# Reshaping a minibinder against human TRAF1

The target is the MATH domain of human TNF receptor-associated factor 1 (TRAF1).

Target sequence: DGTFLWKITNVTRRCHESACGRTVSLFSPAFYTAKYGYKLCLRLYLNGDGTGKRTHLSLFIVIMRGEYDALLPWPFRNKVTFMLLDQNNREHAIDAFRPDLSSASFQRPQSETNVASGCPLFFPLSKLQSPKHAYVKDDTMFLKCIV

Starting binder: DDEERELREAAREALRRFLANVREDFPDYADAVERARRNGTLRVEIGYSSEPDNVFFRFRVRLNDDDDDDDDDDYLRYWIAVRR

Computed backbone of the complex, before any changes:
């Protein structure tokens, strides 16, 4: 059903590495939206990107050149939903969007990956350590992408 | 002032797409979205990624007027990217 769950461990170290500039962003494993679907991955900036720099997690979808692209409709037009899971199940953070069909990000890839697109202000860094929610628990966080 | 005009044009386009997309993607919330637009409670945030070609607009609509809950209110949050 086009659901991908990204488990991210060592969150404290990764956040430090992002804040100090050692690591720009993290890429998830590639995943397919269906058995013969689009190939995608996620790109996460733990210290933010663009206007989200130092204030937000920035989360983007990246369309990758997939084995089945010749059989698929282009541009990619599926609704994309991002979730940051609250491990106490109180309130997951959820953002959605549809691709801009004119954007190069969503055209059939001509190289290994397209330019990322998504949510530069996905989730405030100040709320990551909320005492009511467990967005990070046991130094682990979970992001979900529903396509 | 050209940058301001371009941003206003992008914002109008983003709003148009948001309203159309809500009808398709979240039809149960279409009335709440229209109410928020009419009464000025539709929240809009503007973001940019390090890729310079797009302006990202996040629309936030409060979905629940009941405030018995101590946690954050329920919001529909939806992003539109517009090429500049």
């Amino acid at each position: 059903d086009g659901t991908f769950l990204w488990k991210i461990t060592n969150v404290t170290r990764r956040c430090h590495e992002s804040a100090c500039g050692r690591t720009v962003s993290l890429f998830s494993p590639a995943f397919y939206t269906a058995k013969y679907g689009y190939k995608l991955c996620l790109r996460l900036y733990l210290n933010g990107d663009g206007t989200g720099k130092r204030t937000h997690l920035s989360l983007f979808i990246v369309i990758m050149r997939g084995e089945y692209d010749a059989l698929l409709p282009w541009p990619f037009r599926n609704k994309v939903t991002f979730m940051l899971l609250d491990q106490n199940n109180r309130e997951h953070a959820i953002d959605a969007f549809r691709p801009d069909l004119s954007s190069a990000s969503f055209q059939r890839p001509q190289s290994e990956t397209n330019v990322a697109s998504g949510c530069p202000l996905f989730f405030p860094l100040s709320k990551l350590q909320s005492p009511k929610h467990a967005y990070v628990k046991d130094d682990t966080m979970f992001l979900k992408c529903i396509v | 002032d050209d940058e301001e005009r371009e941003l206003r044009e992008a914002a109008r386009e983003a709003l148009r797409r948001f309203l159309a997309n809500v009808r398709e993607d979240f039809p149960d919330y279409a009335d709440a979205v229209e109410r928020a637009r009419r009464n000025g409670t539709l929240r809009v945030e503007i973001g940019y990624s390090s890729e310079p070609d797009n302006v990202f607009f996040r629309f936030r609509v409060r979905l629940n007027d009941d405030d018995d809950d101590d946690d954050d209110d329920d919001y529909l949050r939806y992003w539109i990217a517009v090429r500049r």

All structures and outcomes here are predictions from a model, and none has been checked by experiment.

## The strand beside the target's Asp95 and Ala96

What does Asp73Gly + Trp79Thr do to the starting binder? It makes binding less likely, by the model. The binder's Asp73 only grazes the target from a loop, but Trp79, on the third strand, hydrogen-bonds to the target's Asp95 and rests against Cys119, Pro120 and Leu121. Threonine offers much less nonpolar surface, a plausible cause, although the variant cannot be placed reliably enough to inspect.

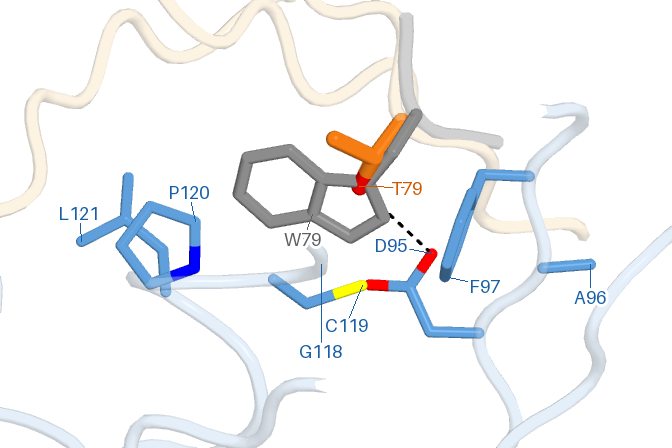
Trp79Thr near the target's Asp95, Pro120 and Leu121, with the old side chain gray, the new one orange and target residues blue. Dashes in these pictures mark polar contacts in a single prediction; the text counts only contacts that most of the models share.

How does Ser49Arg + Arg77Ser + Arg83Phe fare from the same start? The calculation strongly disfavors it and finds no dependable binding position. Originally, the binder's loop residue Ser49 sits against the target's Phe60, Arg77 forms a salt bridge with the target's Asp95, and Arg83 is peripheral. Crowding at position 49 or lost contact at 77 could each contribute.

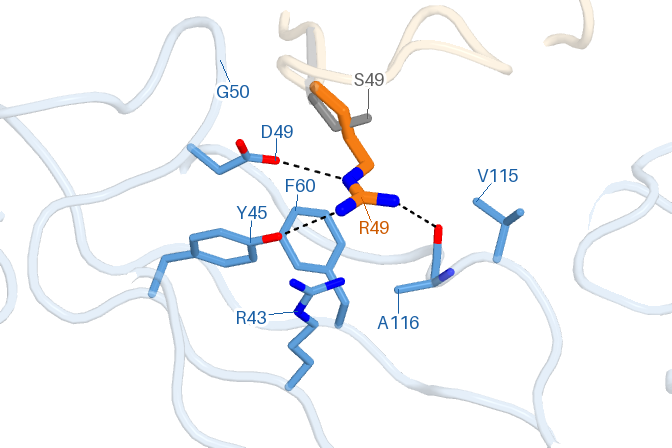
Ser49Arg shown with the target's Arg43, Tyr45, Asp49 and Phe60.

## The polar surface around the target's Asp100 and Lys79

What about Asn21Asp + Asn54Arg + Asp74Arg? This variant is expected to enhance affinity and becomes the best design so far. On the binder's second strand, Asn54 hardly reaches the target, whereas Arg54 forms a salt bridge with the target's Asp100, hydrogen-bonds to Ser102 and leans on Ser103.

A long, positive side chain suits this acidic, hydroxyl-rich loop. It is the likeliest contributor, since binder positions 21 and 74 make little or no contact before or after. The gain comes despite the binder's Arg17 losing its own bridge to Asp100.

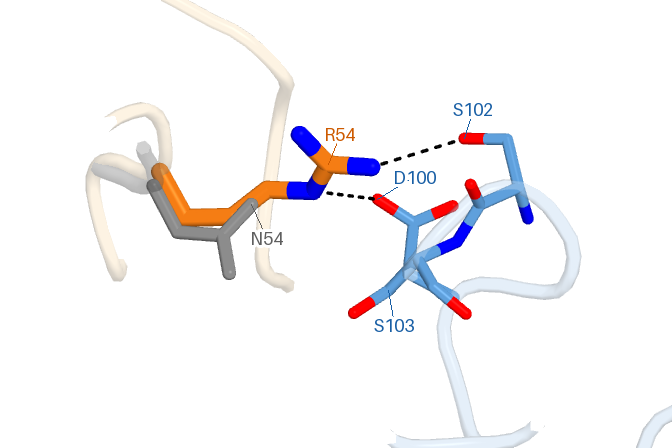
Asn54Arg beside the target's Asp100, Ser102 and Ser103.

With those swaps kept, what does Phe26Tyr + Arg83Lys bring? A large predicted gain, and both swaps carry forward. The binder's loop residue Phe26 only brushes the target's Lys79, while tyrosine, with its added hydroxyl, hydrogen-bonds to it. Binder position 83 stays marginal, and Arg17 regains its bridge to the target's Asp100. The new hydrogen bond is an appealing explanation, though neither swap is tested alone.

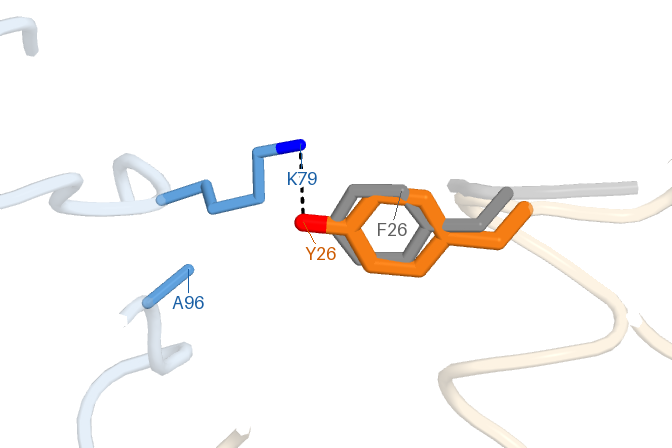
Phe26Tyr with the target's Lys79 and Ala96.

## The patch around the target's Phe60 and Pro120

How does the updated design respond to Ser49Arg + Phe56His? It becomes far less likely to bind, by the model, with no trustworthy bound arrangement. Before the swaps, the binder's Ser49 touches the target's Phe60, and Phe56, on the second strand, covers the target's Gly118 and Pro120. Arginine may be too bulky for the first spot, and histidine too polar for the second.

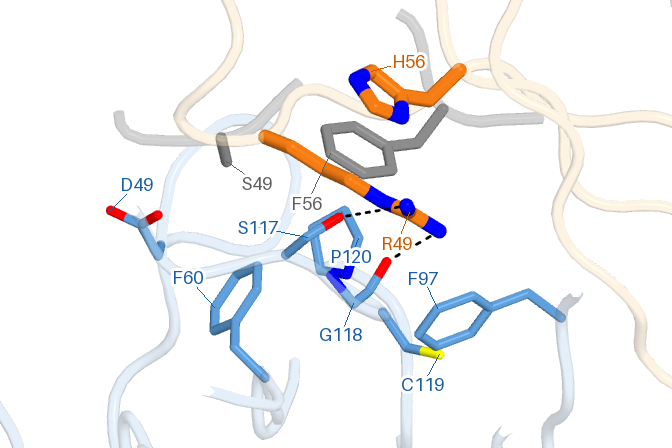
Ser49Arg + Phe56His with the target's Asp49, Phe60, Gly118 and Pro120.

What happens with Tyr48Ala + Ser49Gly + Trp79Thr? Affinity is expected to fall sharply. The binder's Ala48 keeps the backbone hydrogen bonds to the target's Thr51 but lacks tyrosine's packing, and Gly49 lets go of the target's Phe60. Thr79 still bonds to the target's Asp95 and Ala96, yet no longer reaches Pro120 or Leu121. With those hydrogen bonds intact, lost packing looks like the main cost.

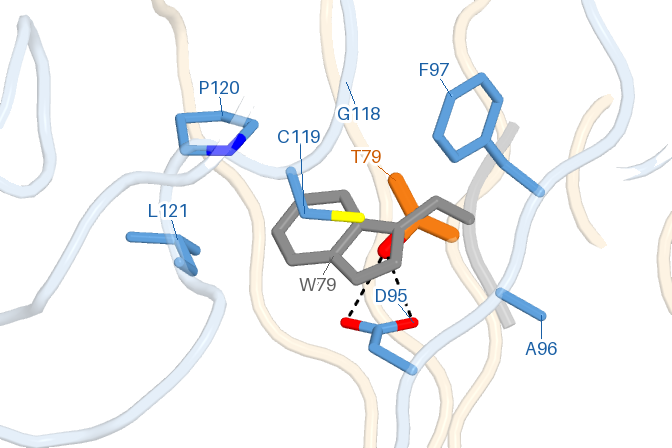
Trp79Thr shown with the target's Asp95, Ala96, Cys119, Pro120 and Leu121.

Where does Ser50Trp + Arg54Gln + Arg77Trp lead? To a large predicted loss, and a complex too uncertain to read. The binder gives up the Ser50 hydroxyl that bonds to the target's Asp49, as well as the Arg54 charge that pairs with the target's Asp100. Position 77, which lay against the target's Asp95, takes on a bulky ring. Any of these could matter.

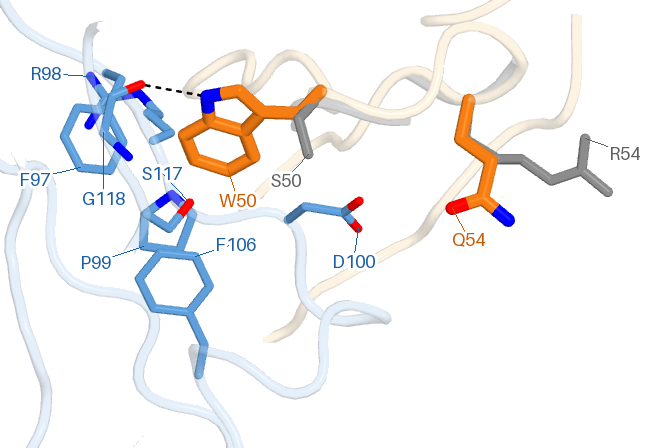
Ser50Trp + Arg54Gln, with the old binder laid onto the new pose, near the target's Phe97, Arg98 and Asp100.

What is the effect of Glu45Met + Gly47Ala + Arg77Val? The calculation favors it, making it the best design so far. On the binder's first strand, Glu45 and Gly47 made only glancing contact. Now Met45 lies against the target's Leu121, and Ala47 nestles against the target's Thr51, Pro120 and Leu121. Val77, a good strand former, retains arginine's packing with the target's Asp95 and its backbone bond to Ala96.

The neighboring binder loop also gains contacts, including a hydrogen bond from Ser49 to the target's Asp49, while Arg58 loses its salt bridge to the target's Asp95. Fuller coverage of the nonpolar patch probably helps, but the credit belongs to the swaps as a group.

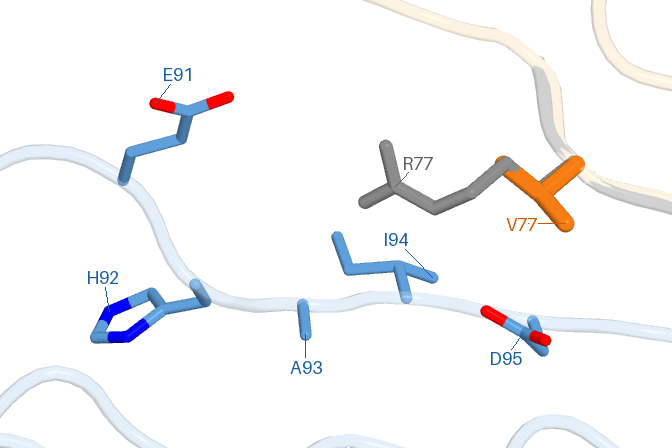
Arg77Val alongside the target's Glu91, Ile94 and Asp95.

From this design, how does Ala47Gly + Ser49Asp turn out? It is expected to reduce affinity greatly. Without its methyl group, binder position 47 scarcely meets the target's Thr51, Pro120 and Leu121. The new aspartate still touches the target's Phe60, but puts a negative charge beside the target's own Asp49, where serine made a hydrogen bond. Repulsion and looser packing may add up.

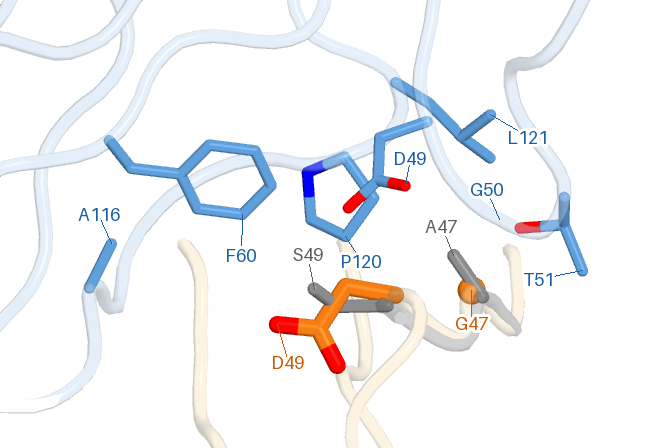
Ala47Gly + Ser49Asp with the target's Asp49, Thr51, Phe60 and Pro120.

## The aromatic contacts and their flanking loops

What does the model make of Ser50Gly + Phe56Tyr + Trp79Thr? It rates the variant much less likely to bind. The binder's Gly50 keeps a backbone bond to the target's Asp49 but loses the side-chain one, and Tyr56 covers the target's Gly118 and Pro120 as phenylalanine did. Thr79 again falls short of the target's Pro120 and Leu121, so suspicion rests mostly on the two smaller replacements.

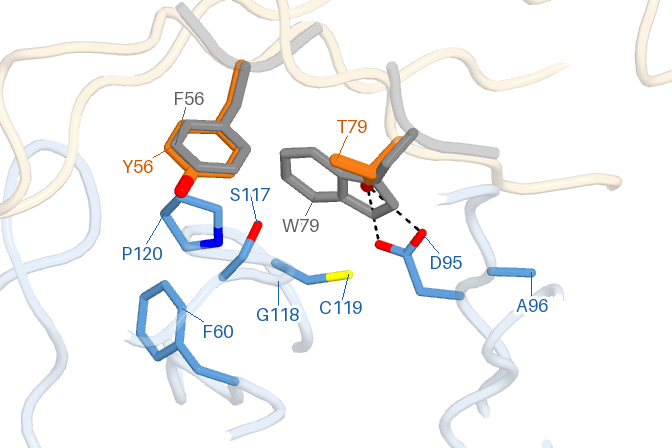
Phe56Tyr + Trp79Thr near the target's Asp95, Gly118, Cys119 and Pro120.

And Tyr48Glu + Val77Arg + Trp79Thr? This combination is disfavored by the calculation. The binder's Glu48 preserves the backbone bonds to the target's Thr51, while Arg77 touches the target's Asp95 without valine's backbone bond to Ala96. Thr79 once more gives up the target's Pro120 and Leu121, and the binder's helix loses salt bridges. The cost may be spread across these changes.

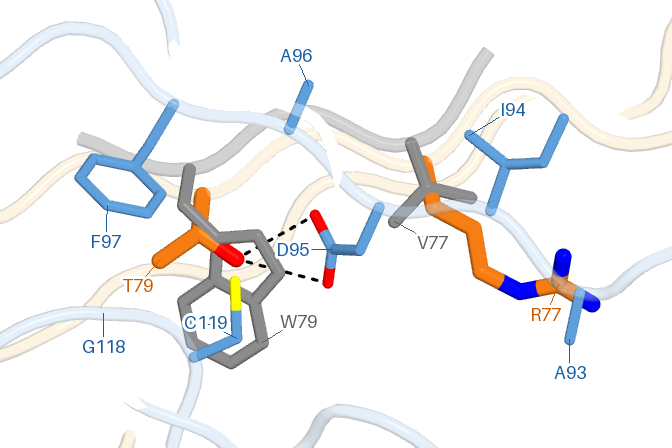
Val77Arg + Trp79Thr along the target's Ile94, Asp95, Ala96 and Cys119.

How does Ala47Gln + Pro52Ile + Tyr78Trp compare with the best design so far? It gives a steep predicted loss. The swaps replace the binder's snug Ala47, a loop proline that rests on the target's Val115, and a tyrosine that lies against the target's Ala96 and Phe97 while bonding to the Arg98 backbone. Crowding or a changed loop shape is possible, but the model settles on no clear placement, leaving the cause open.

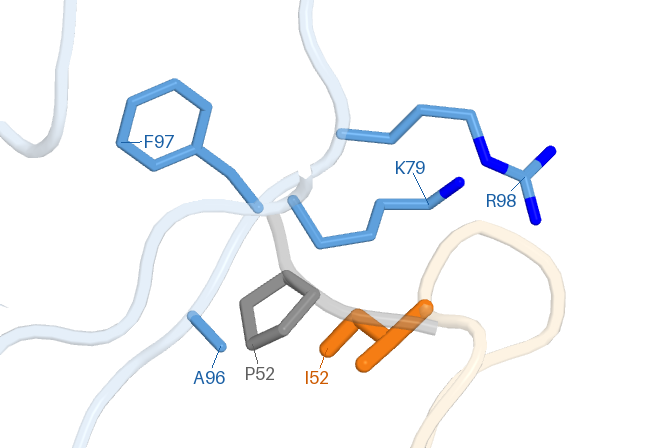
Pro52Ile, with the old binder laid onto the new pose, near the target's Lys79, Ala96, Phe97 and Arg98.

What follows from Tyr48Gln + Arg54Tyr + Tyr78Ala? The calculation heavily disfavors it, and its new contacts are uncertain. The binder's Tyr48 holds the target's Thr51 through its backbone, which glutamine could also do. Likelier culprits are the loss of Arg54's charge near the target's Asp100 and of Tyr78's ring against the target's Ala96 and Phe97.

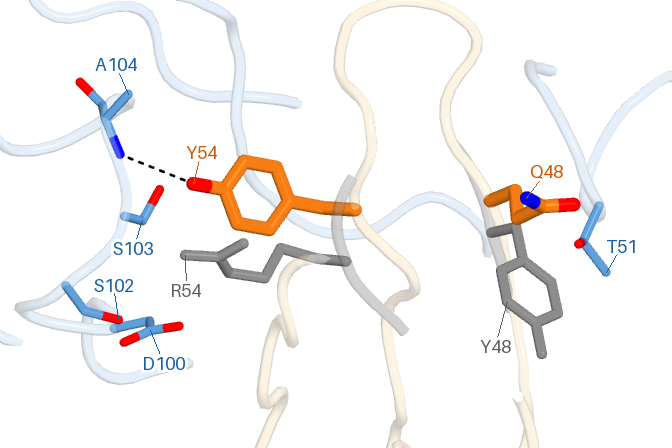
Tyr48Gln + Arg54Tyr with the target's Thr51, Asp100, Ser102 and Ser103.

What comes of Phe56Tyr + Arg58Lys? Predicted affinity is essentially unchanged, and the swaps are not kept. Both second-strand replacements do the old jobs: the binder's Tyr56 sits on the target's Gly118 and Pro120, and Lys58 hydrogen-bonds to the backbone of the target's Leu121. This suggests that Tyr56 was not the main problem when it accompanied Ser50Gly + Trp79Thr.

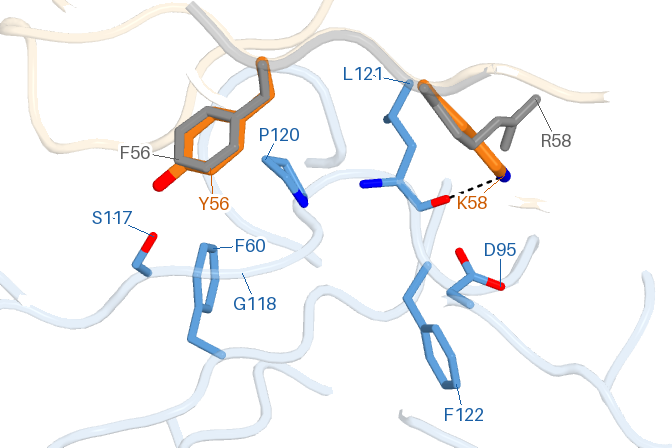
Phe56Tyr + Arg58Lys beside the target's Gly118, Pro120 and Leu121.

## The whole interface

The best design overall carries Asn21Asp + Phe26Tyr + Glu45Met + Gly47Ala + Asn54Arg + Asp74Arg + Arg77Val + Arg83Lys. By the model, it is far more likely to bind than the starting binder.

Final binder: DDEERELREAAREALRRFLADVREDYPDYADAVERARRNGTLRVMIAYSSEPDRVFFRFRVRLNDDDDDDDDDRYLVYWIAVKR

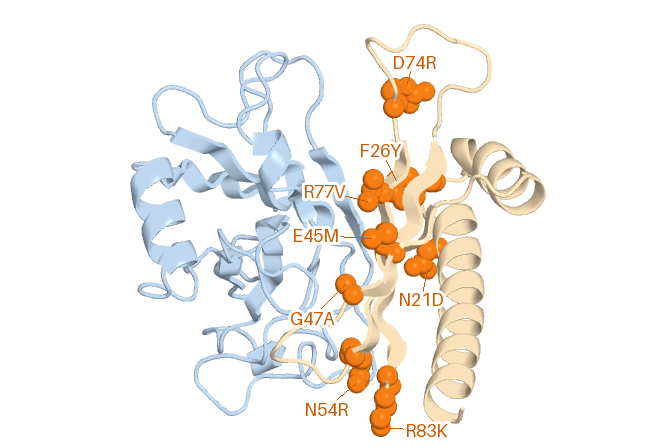
The final complex, with the target pale blue, the binder pale orange and side chains that differ from the start as orange spheres.

The predictions favor a binder that pairs a strand with the target's backbone at Ala96 and covers the nonpolar surface around Pro120 and Leu121. On the binder, that means tryptophan at 79, phenylalanine or tyrosine at 56, alanine at 47 and methionine at 45, with Val77 and Tyr78 along the paired strand.

Around this core, they favor matched polar groups: arginine at 54 for the target's Asp100 and Ser102, tyrosine at 26 for its Lys79, and small serines at 49 and 50 for its Asp49.

They disfavor variants that shrink the binder's Trp79, remove the charge at 54, put a bulky or acidic residue at 49, or replace Ala47, Ser50 or Tyr78. Because every variant combines swaps, each of these preferences for a single position remains an inference.